# Nanobody design against a DUF3168 protein from Anaerovibrio

An isoleucine ends the target chain, and side chains from two of the nanobody's loops converge on it. The target is a DUF3168 domain-containing protein from Anaerovibrio, possibly a single domain of it. All structures and binding outcomes here are computed, and none is measured.

Target sequence: MEILKNVISELKQQLKISVYHHYSPNNRDFPNIVYSVISDTPGLHGDDKELNSNITIRLYVITKDGVYYELQKAINNIMVNLGFSRGQSAELTQDSYKVKTLDFKISI

Starting nanobody (VHH): EVQLVESGGGLVQTGDSLRLSCAASGSTLSNFIGAWFRQAPGKQRELVARVYNRDTTEYADFAKVRFTISRDTAKQTVYLQMSSLRPEDTAVYYCAVTAGGRKYWGQGTQVTVSS

Modelled complex:
């Protein structure tokens, strides 16, 4: 999926941080991003007259200190420049780590 | 709202080339994803090519060799250069533009390739 490759490449290049699929295999490089695709099932909705691929990407921004502002600002700018709109966001606390989720939506 | 107008379709012979154009108006688009889709009679609409931010591209297998997508951001225009056309390329070709997370469609332009 080329849009995912573009997202991963731009996030890595511009932020200089690790980006992982589904989970972080190493919990020692902070901050980092984990991503998941939460889509309207591209190709499974072929009965839509527009035949759009409606994709939601969830980014999990993982920090030790819970400081997200500058990183979130940079992520928002990158994703908007890739053609996404912002979705929901939420903050989660794990015992050892602070996580902020950022959802981004696109119809392609 | 963004409006898309396709041009460049028509009747051509096998082996000919065509260049489709798609101009976006109604809003200034500083960045956008451009795409061409096609729909042959009795078939579902299918992706032909897409051009992303920084001009990276994606092609359907049938288009990889013979078609080239490009964009001109200053003119807010998406192009599809089609070469070595075959009768199976006969379809209505639709432009699509994605900006601000939303996808916009043109009305389509007919391409007919005779044997």
């Amino acid at each position: 999926m080329e849009i995912l490759k573009n997202v991963i490449s731009e996030l890595k290049q511009q932020l200089k941080i690790s980006v992982y699929h589904h989970y972080s295999p190493n919990n020692r490089d902070f901050p980092n991003i984990v991503y998941s695709v939460i889509s309207d099932t591209p190709g499974l909705h072929g009965d839509d007259k527009e035949l759009n691929s409606n994709i939601t990407i969830r980014l999990y921004v993982i920090t030790k200190d819970g400081v997200y502002y500058e990183l979130q600002k940079a992520i928002n700018n990158i994703m908007v420049n890739l053609g996404f709109s912002r979705g929901q966001s939420a903050e989660l606390t794990q015992d050892s780590y602070k996580v902020k989720t950022l959802d981004f939506k696109i119809s392609i | 709202e963004v409006q898309l107008v396709e041009s460049g379709g028509g009747l051509v012979q096998t082996g000919d080339s065509l260049r489709l154009s798609c101009a976006a108006s109604g809003s200034t688009l500083s960045n956008f994803i451009g795409a061409w889709f096609r729909q042959a009679p009795g078939k579902q609409r299918e992706l032909v090519a897409r051009v992303y931010n920084r001009d990276t591209t994606e092609y359907a297998d049938f288009a990889k060799v013979r078609f080239t997508i490009s964009r001109d951001t200053a003119k807010q225009t998406v192009y599809l250069q089609m070469s070595s056309l075959r009768p199976e390329d006969t379809a209505v070709y639709y432009c699509a533009v994605t900006a601000g997370g939303r996808k916009y469609w043109g009305q389509g332009t007919q391409v007919t390739v005779s044997s």

Numbering is sequential along each chain and follows no antibody scheme. Initially, the binder's R50, T98 and K103 gather around the target's terminal I108. CDR2 faces the helical residues E2, I3, N6, E10, N81 and L82, while CDR3 meets G83 and the strand at I106 and S107. Each trial edits the parent sequence, meaning the best design so far.

## 1. R54→N

Against the parent sequence, R54→N is predicted to give a better binder. In CDR2, arginine forms a salt bridge with the target's E10, whereas asparagine hydrogen-bonds to N6, one helical turn away. A compact, neutral group may suit this spot because exposed salt bridges often repay little of the cost of immobilizing a long side chain. N54 is carried forward.

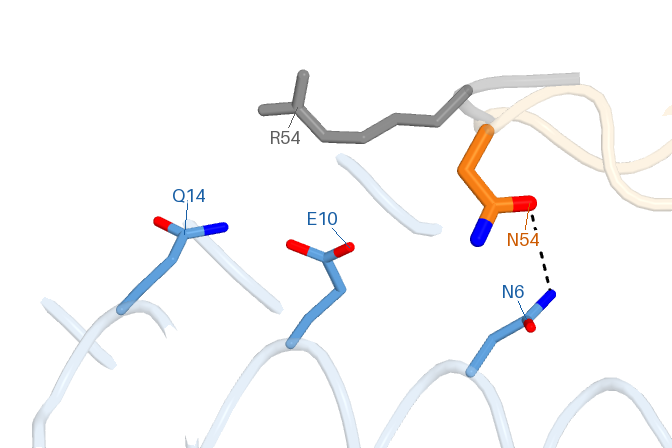
R54→N near the target's N6, E10 and Q14, with the old side chain gray, the new one orange and target residues blue. Each close-up shows one of several predicted models, with close polar atoms joined by dashes; only those that persist from model to model count as bonds in the text.

## 2. N54→Q/E58→V/G100→D

The N54→Q/E58→V/G100→D variant is modelled to bind about as tightly as the parent sequence. Q54 trades the bond to the target's N6 for contact with L82, V58 rests against E2, which glutamate only grazed, and D100 stays as marginal to G83, F84 and S85 as glycine was. The N6 bond at position 54 thus looks dispensable, although gains and losses could be cancelling. The parent sequence stays.

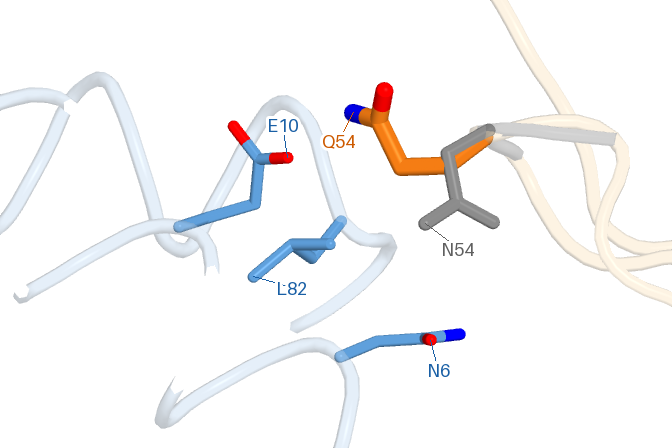
N54→Q with the target's N6, E10 and L82.

## 3. T98→L

With T98→L, predicted binding deteriorates sharply. In CDR3, threonine lies against the target's I106 and I108 and hydrogen-bonds to the backbone of S107. The leucine variant cannot be placed reliably on the target. Leucine is larger and has no hydroxyl, so crowding or a lost bond may outweigh its affinity for nonpolar neighbours. T98 stays.

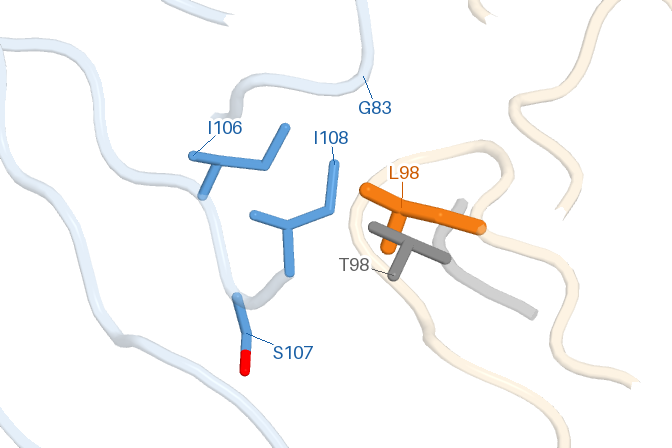
T98→L beside the target's G83, I106, S107 and I108.

## 4. Y52→H

Y52→H is likely to be neutral for binding. Histidine covers the target's E2 and I3 just as tyrosine does, suggesting that a smaller aromatic ring is enough at the start of this helix. The parent sequence keeps Y52.

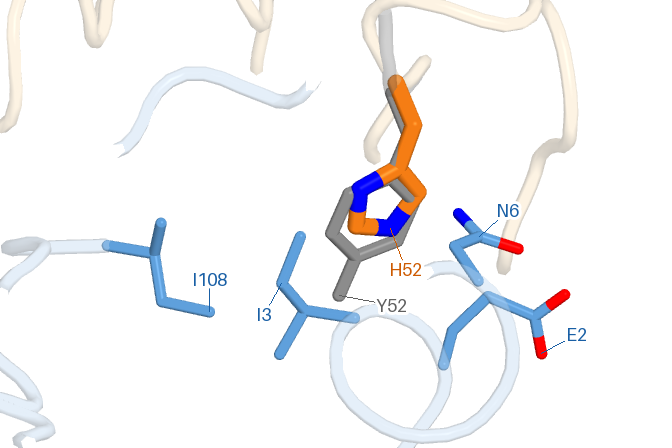
Y52→H with the target's E2, I3, N6 and I108.

## 5. Y52→N/T56→V/T98→D

In the prediction, Y52→N/T56→V/T98→D seems to hurt binding badly. No dependable complex emerges. The edits remove the ring over the target's E2 and I3, take away the hydroxyl through which binder T56 can bond to N6, and put a charge where T98 touches I106 and I108. Any of these could be costly, and all are discarded.

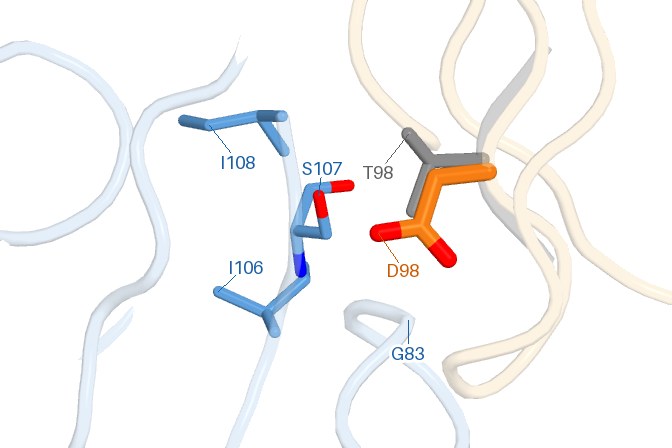
T98→D near the target's G83, I106, S107 and I108, with the variant laid onto the earlier design's pose.

## 6. E58→Q

Once E58→Q is in the sequence, expected affinity is about the same. Both side chains only brush the target's E2. Neutralizing the binder's acid could relieve repulsion between the glutamates, but any such effect appears too weak to matter. E58 stays.

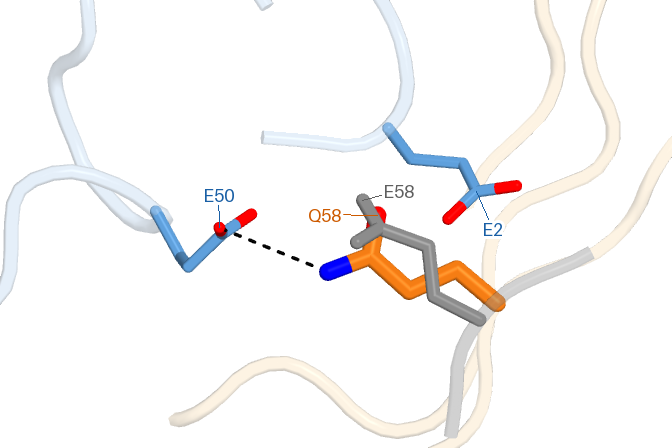
E58→Q with the target's E2 and E50.

## 7. N53→R/N54→D/T56→D

N53→R/N54→D/T56→D is predicted to leave a far poorer binder, with no trustworthy docking. In the parent sequence, N53 bonds to the target's N81 backbone and touches L82, while N54 and T56 bond to N6. Two new acids near the target's E10 may be repelled, and arginine may be too large for position 53, but the effects cannot be separated. None is kept.

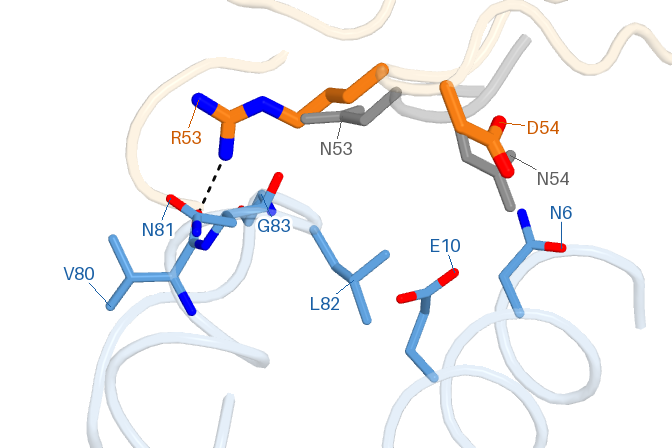
N53→R and N54→D among the target's N6, E10, V80, N81, L82 and G83.

## 8. K103→H

The K103→H variant is computed to bind less tightly than the parent sequence. There, this CDR3 lysine hydrogen-bonds to the target's N52 and to the backbones of L51 and I108, while lying along S107 and I108. Histidine touches N52, S107 and I108 but makes none of those bonds. Lysine's reach and charged amine probably suit the chain end better, and K103 stays.

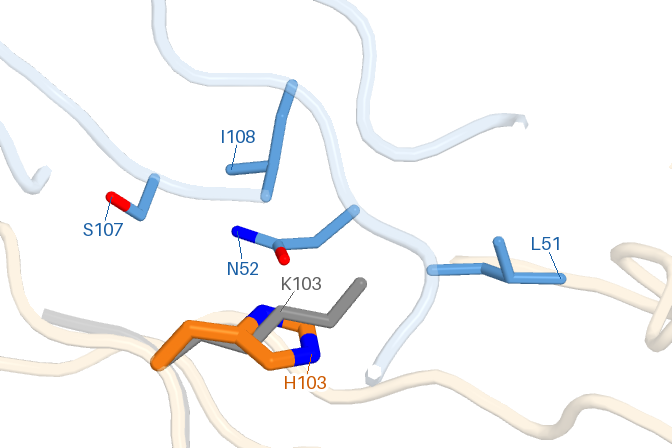
K103→H with the target's L51, N52, S107 and I108.

## 9. N53→W

With N53→W, modelled binding falls steeply. Tryptophan spreads over the target's I3, N6, V7, L82 and F84, but asparagine's bond to the N81 backbone disappears, as does binder K103's bond to target N52. The broader hydrophobic contact apparently cannot make up for replacing a small polar anchor with a bulky ring. The edit is dropped.

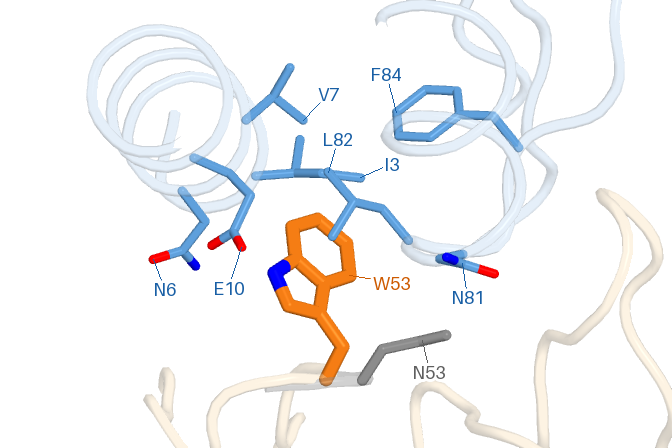
N53→W among the target's I3, N6, V7, E10, N81, L82 and F84.

## 10. Y52→T/N54→K/G101→F

Y52→T/N54→K/G101→F is likely to be very detrimental to binding. The variant's position on the target is uncertain. It gives up the ring against the target's E2 and I3, replaces an N6 partner with a long cation, and adds bulk where binder G101 forms backbone-to-backbone hydrogen bonds with G83 and S107. No single edit can be blamed, and the parent sequence stands.

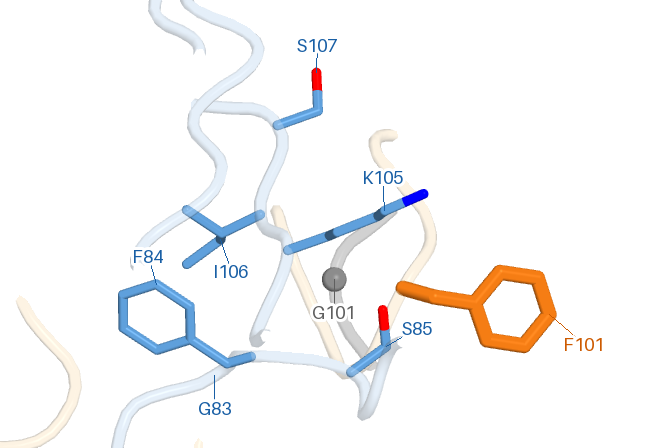
G101→F near the target's G83, F84, S85, K105, I106 and S107, with the variant laid onto the earlier design's pose.

## 11. G101→I

G101→I seems, as modelled, to hurt binding severely. Even alone, this change leaves no credible complex. Glycine probably lets CDR3 approach closely enough to pair with the backbones of the target's G83 and S107, and a branched side chain could block that approach or distort the loop. G101 stays.

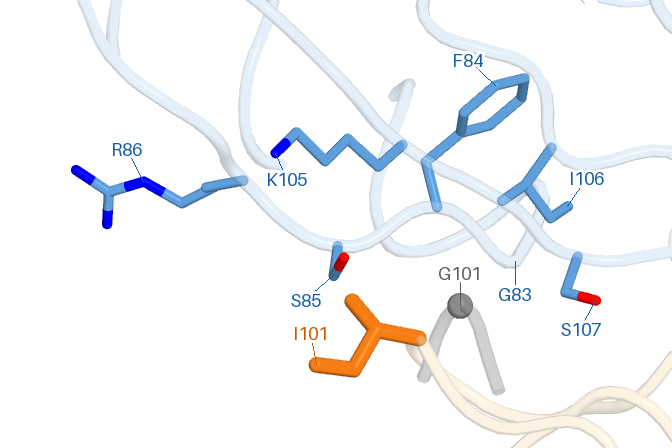
G101→I beside the target's G83, F84, S85, R86, K105, I106 and S107.

## 12. Y52→H/N54→R/G100→F

With Y52→H/N54→R/G100→F in place, affinity is expected to be much lower. H52 keeps the contact with the target's E2 and I3, R54 exchanges the N6 bond for the E10 salt bridge, and F100 only skims G83, F84 and S85. Reversing the first trial plausibly contributes, and losing glycine may alter CDR3, but the contacts do not explain so large a drop. The set is discarded.

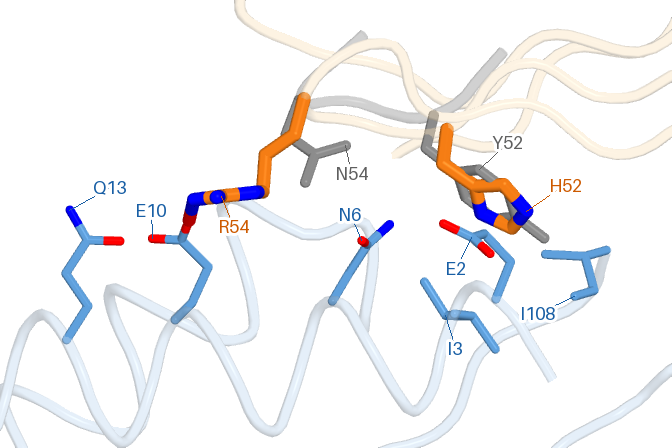
Y52→H and N54→R with the target's E2, I3, N6, E10, Q13 and I108.

## 13. Y52→D

Y52→D is predicted to make a much weaker binder. The variant finds no convincing placement. Aspartate offers no ring to cover the target's I3 and would bring a negative charge near E2, either of which could explain why it fares so differently from histidine. Y52 stays.

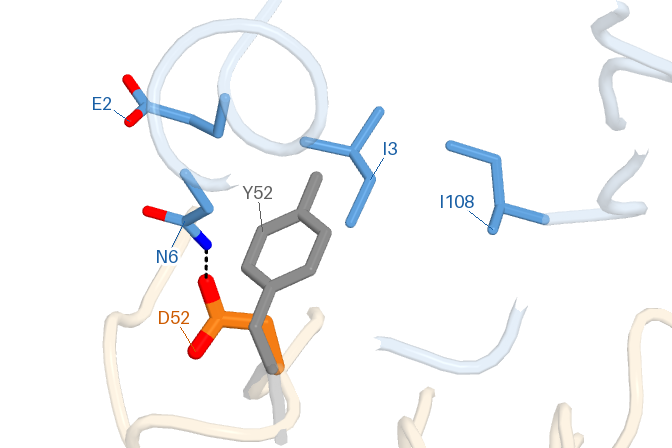
Y52→D near the target's E2, I3, N6 and I108.

## 14. I33→L/R50→N/T98→N

The I33→L/R50→N/T98→N variant is computed to bind far less tightly than the parent sequence. Its docking is unreliable. In the parent sequence, CDR1's I33 lightly touches the target's I3, L82, I106 and I108, R50 leans on I108, and T98 engages I106 through I108. Reshaping the surroundings of the terminal isoleucine may be the problem, though no edit is isolated. None is kept.

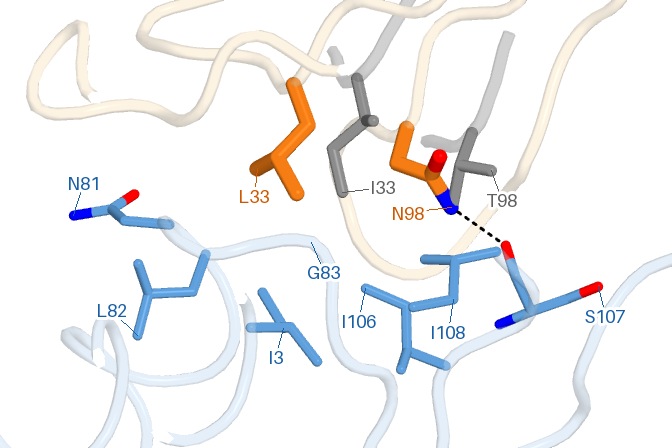
T98→N and I33→L with the target's I3, N81, L82, G83, I106, S107 and I108.

## 15. Y52→P

With Y52→P, predicted binding worsens greatly. Proline abandons the target's E2 and I3 and scarcely reaches N6. Binder N53 also loses contact with L82, while binder N31 settles against N81. This suggests a shifted CDR2 on top of the missing aromatic surface. The edit is dropped.

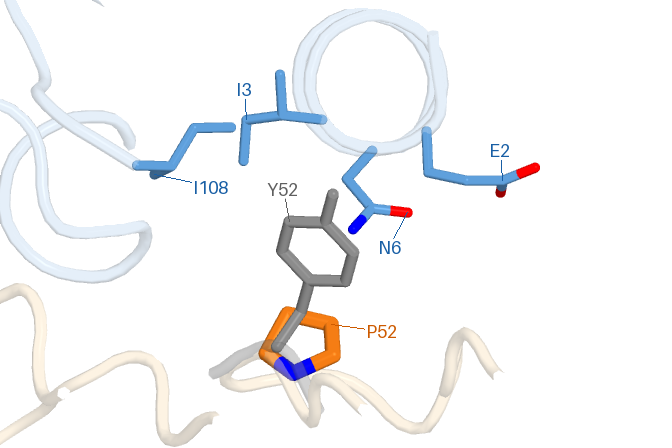
Y52→P with the target's E2, I3, N6 and I108.

## 16. N31→I/Y52→H/N53→T

N31→I/Y52→H/N53→T is likely to be beneficial for binding. In CDR1, I31 sits against the target's N81, which asparagine hardly reached. H52 still covers E2 and I3, and T53 preserves both the N81 backbone bond and the L82 contact. Binder K103 loses its bond to target N52, so that bond appears expendable. Since Y52→H alone was neutral, the gain may come from closer packing around N81 and L82, but no edit can be credited individually. All three are carried forward.

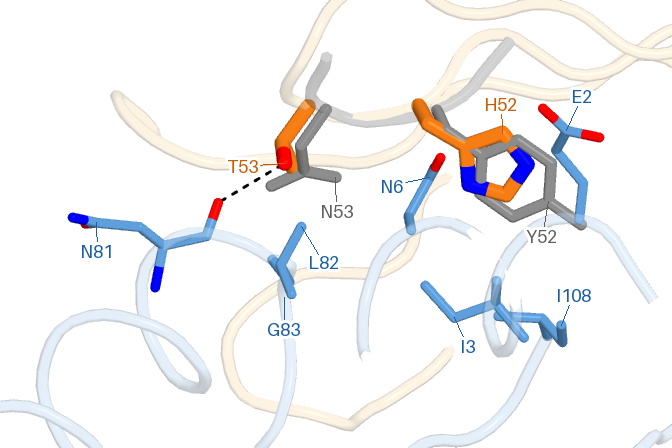
N53→T and Y52→H with the target's E2, I3, N6, N81, L82, G83 and I108.

## The resulting design

The best design overall carries N31→I/Y52→H/N53→T/R54→N. It is predicted to bind far better than the starting nanobody, with a confidently modelled interface.

Final sequence: EVQLVESGGGLVQTGDSLRLSCAASGSTLSIFIGAWFRQAPGKQRELVARVHTNDTTEYADFAKVRFTISRDTAKQTVYLQMSSLRPEDTAVYYCAVTAGGRKYWGQGTQVTVSS

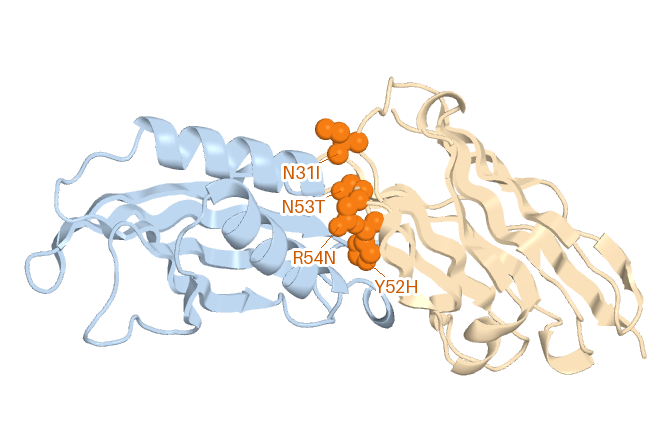
The whole final complex, with the target pale blue, the binder pale orange and side chains that differ from the start shown as orange spheres.

## What this target wants

At the target's terminal strand, the predictions favor a close fit to the backbone: glycine at binder position 101, a small hydroxyl-bearing threonine at 98, and a long, charged lysine at 103. Binder R50 against target I108 and framework R45 against L51 also belong to this interface, though neither is tested alone.

On the helical side, they favor an aromatic ring, tyrosine or histidine, at binder position 52 over E2 and I3. Position 53 suits a small polar residue that bonds to the N81 backbone, and 54 a neutral amide, with T56 also bonding to N6. Isoleucine at 31 fits against N81 in the best combination, while the peripheral position 58 tolerates change.

The predictions argue against extra bulk at binder positions 53, 98 and 101, aspartate or proline at 52, histidine at 103, and reaching for the target's E10 with arginine at 54.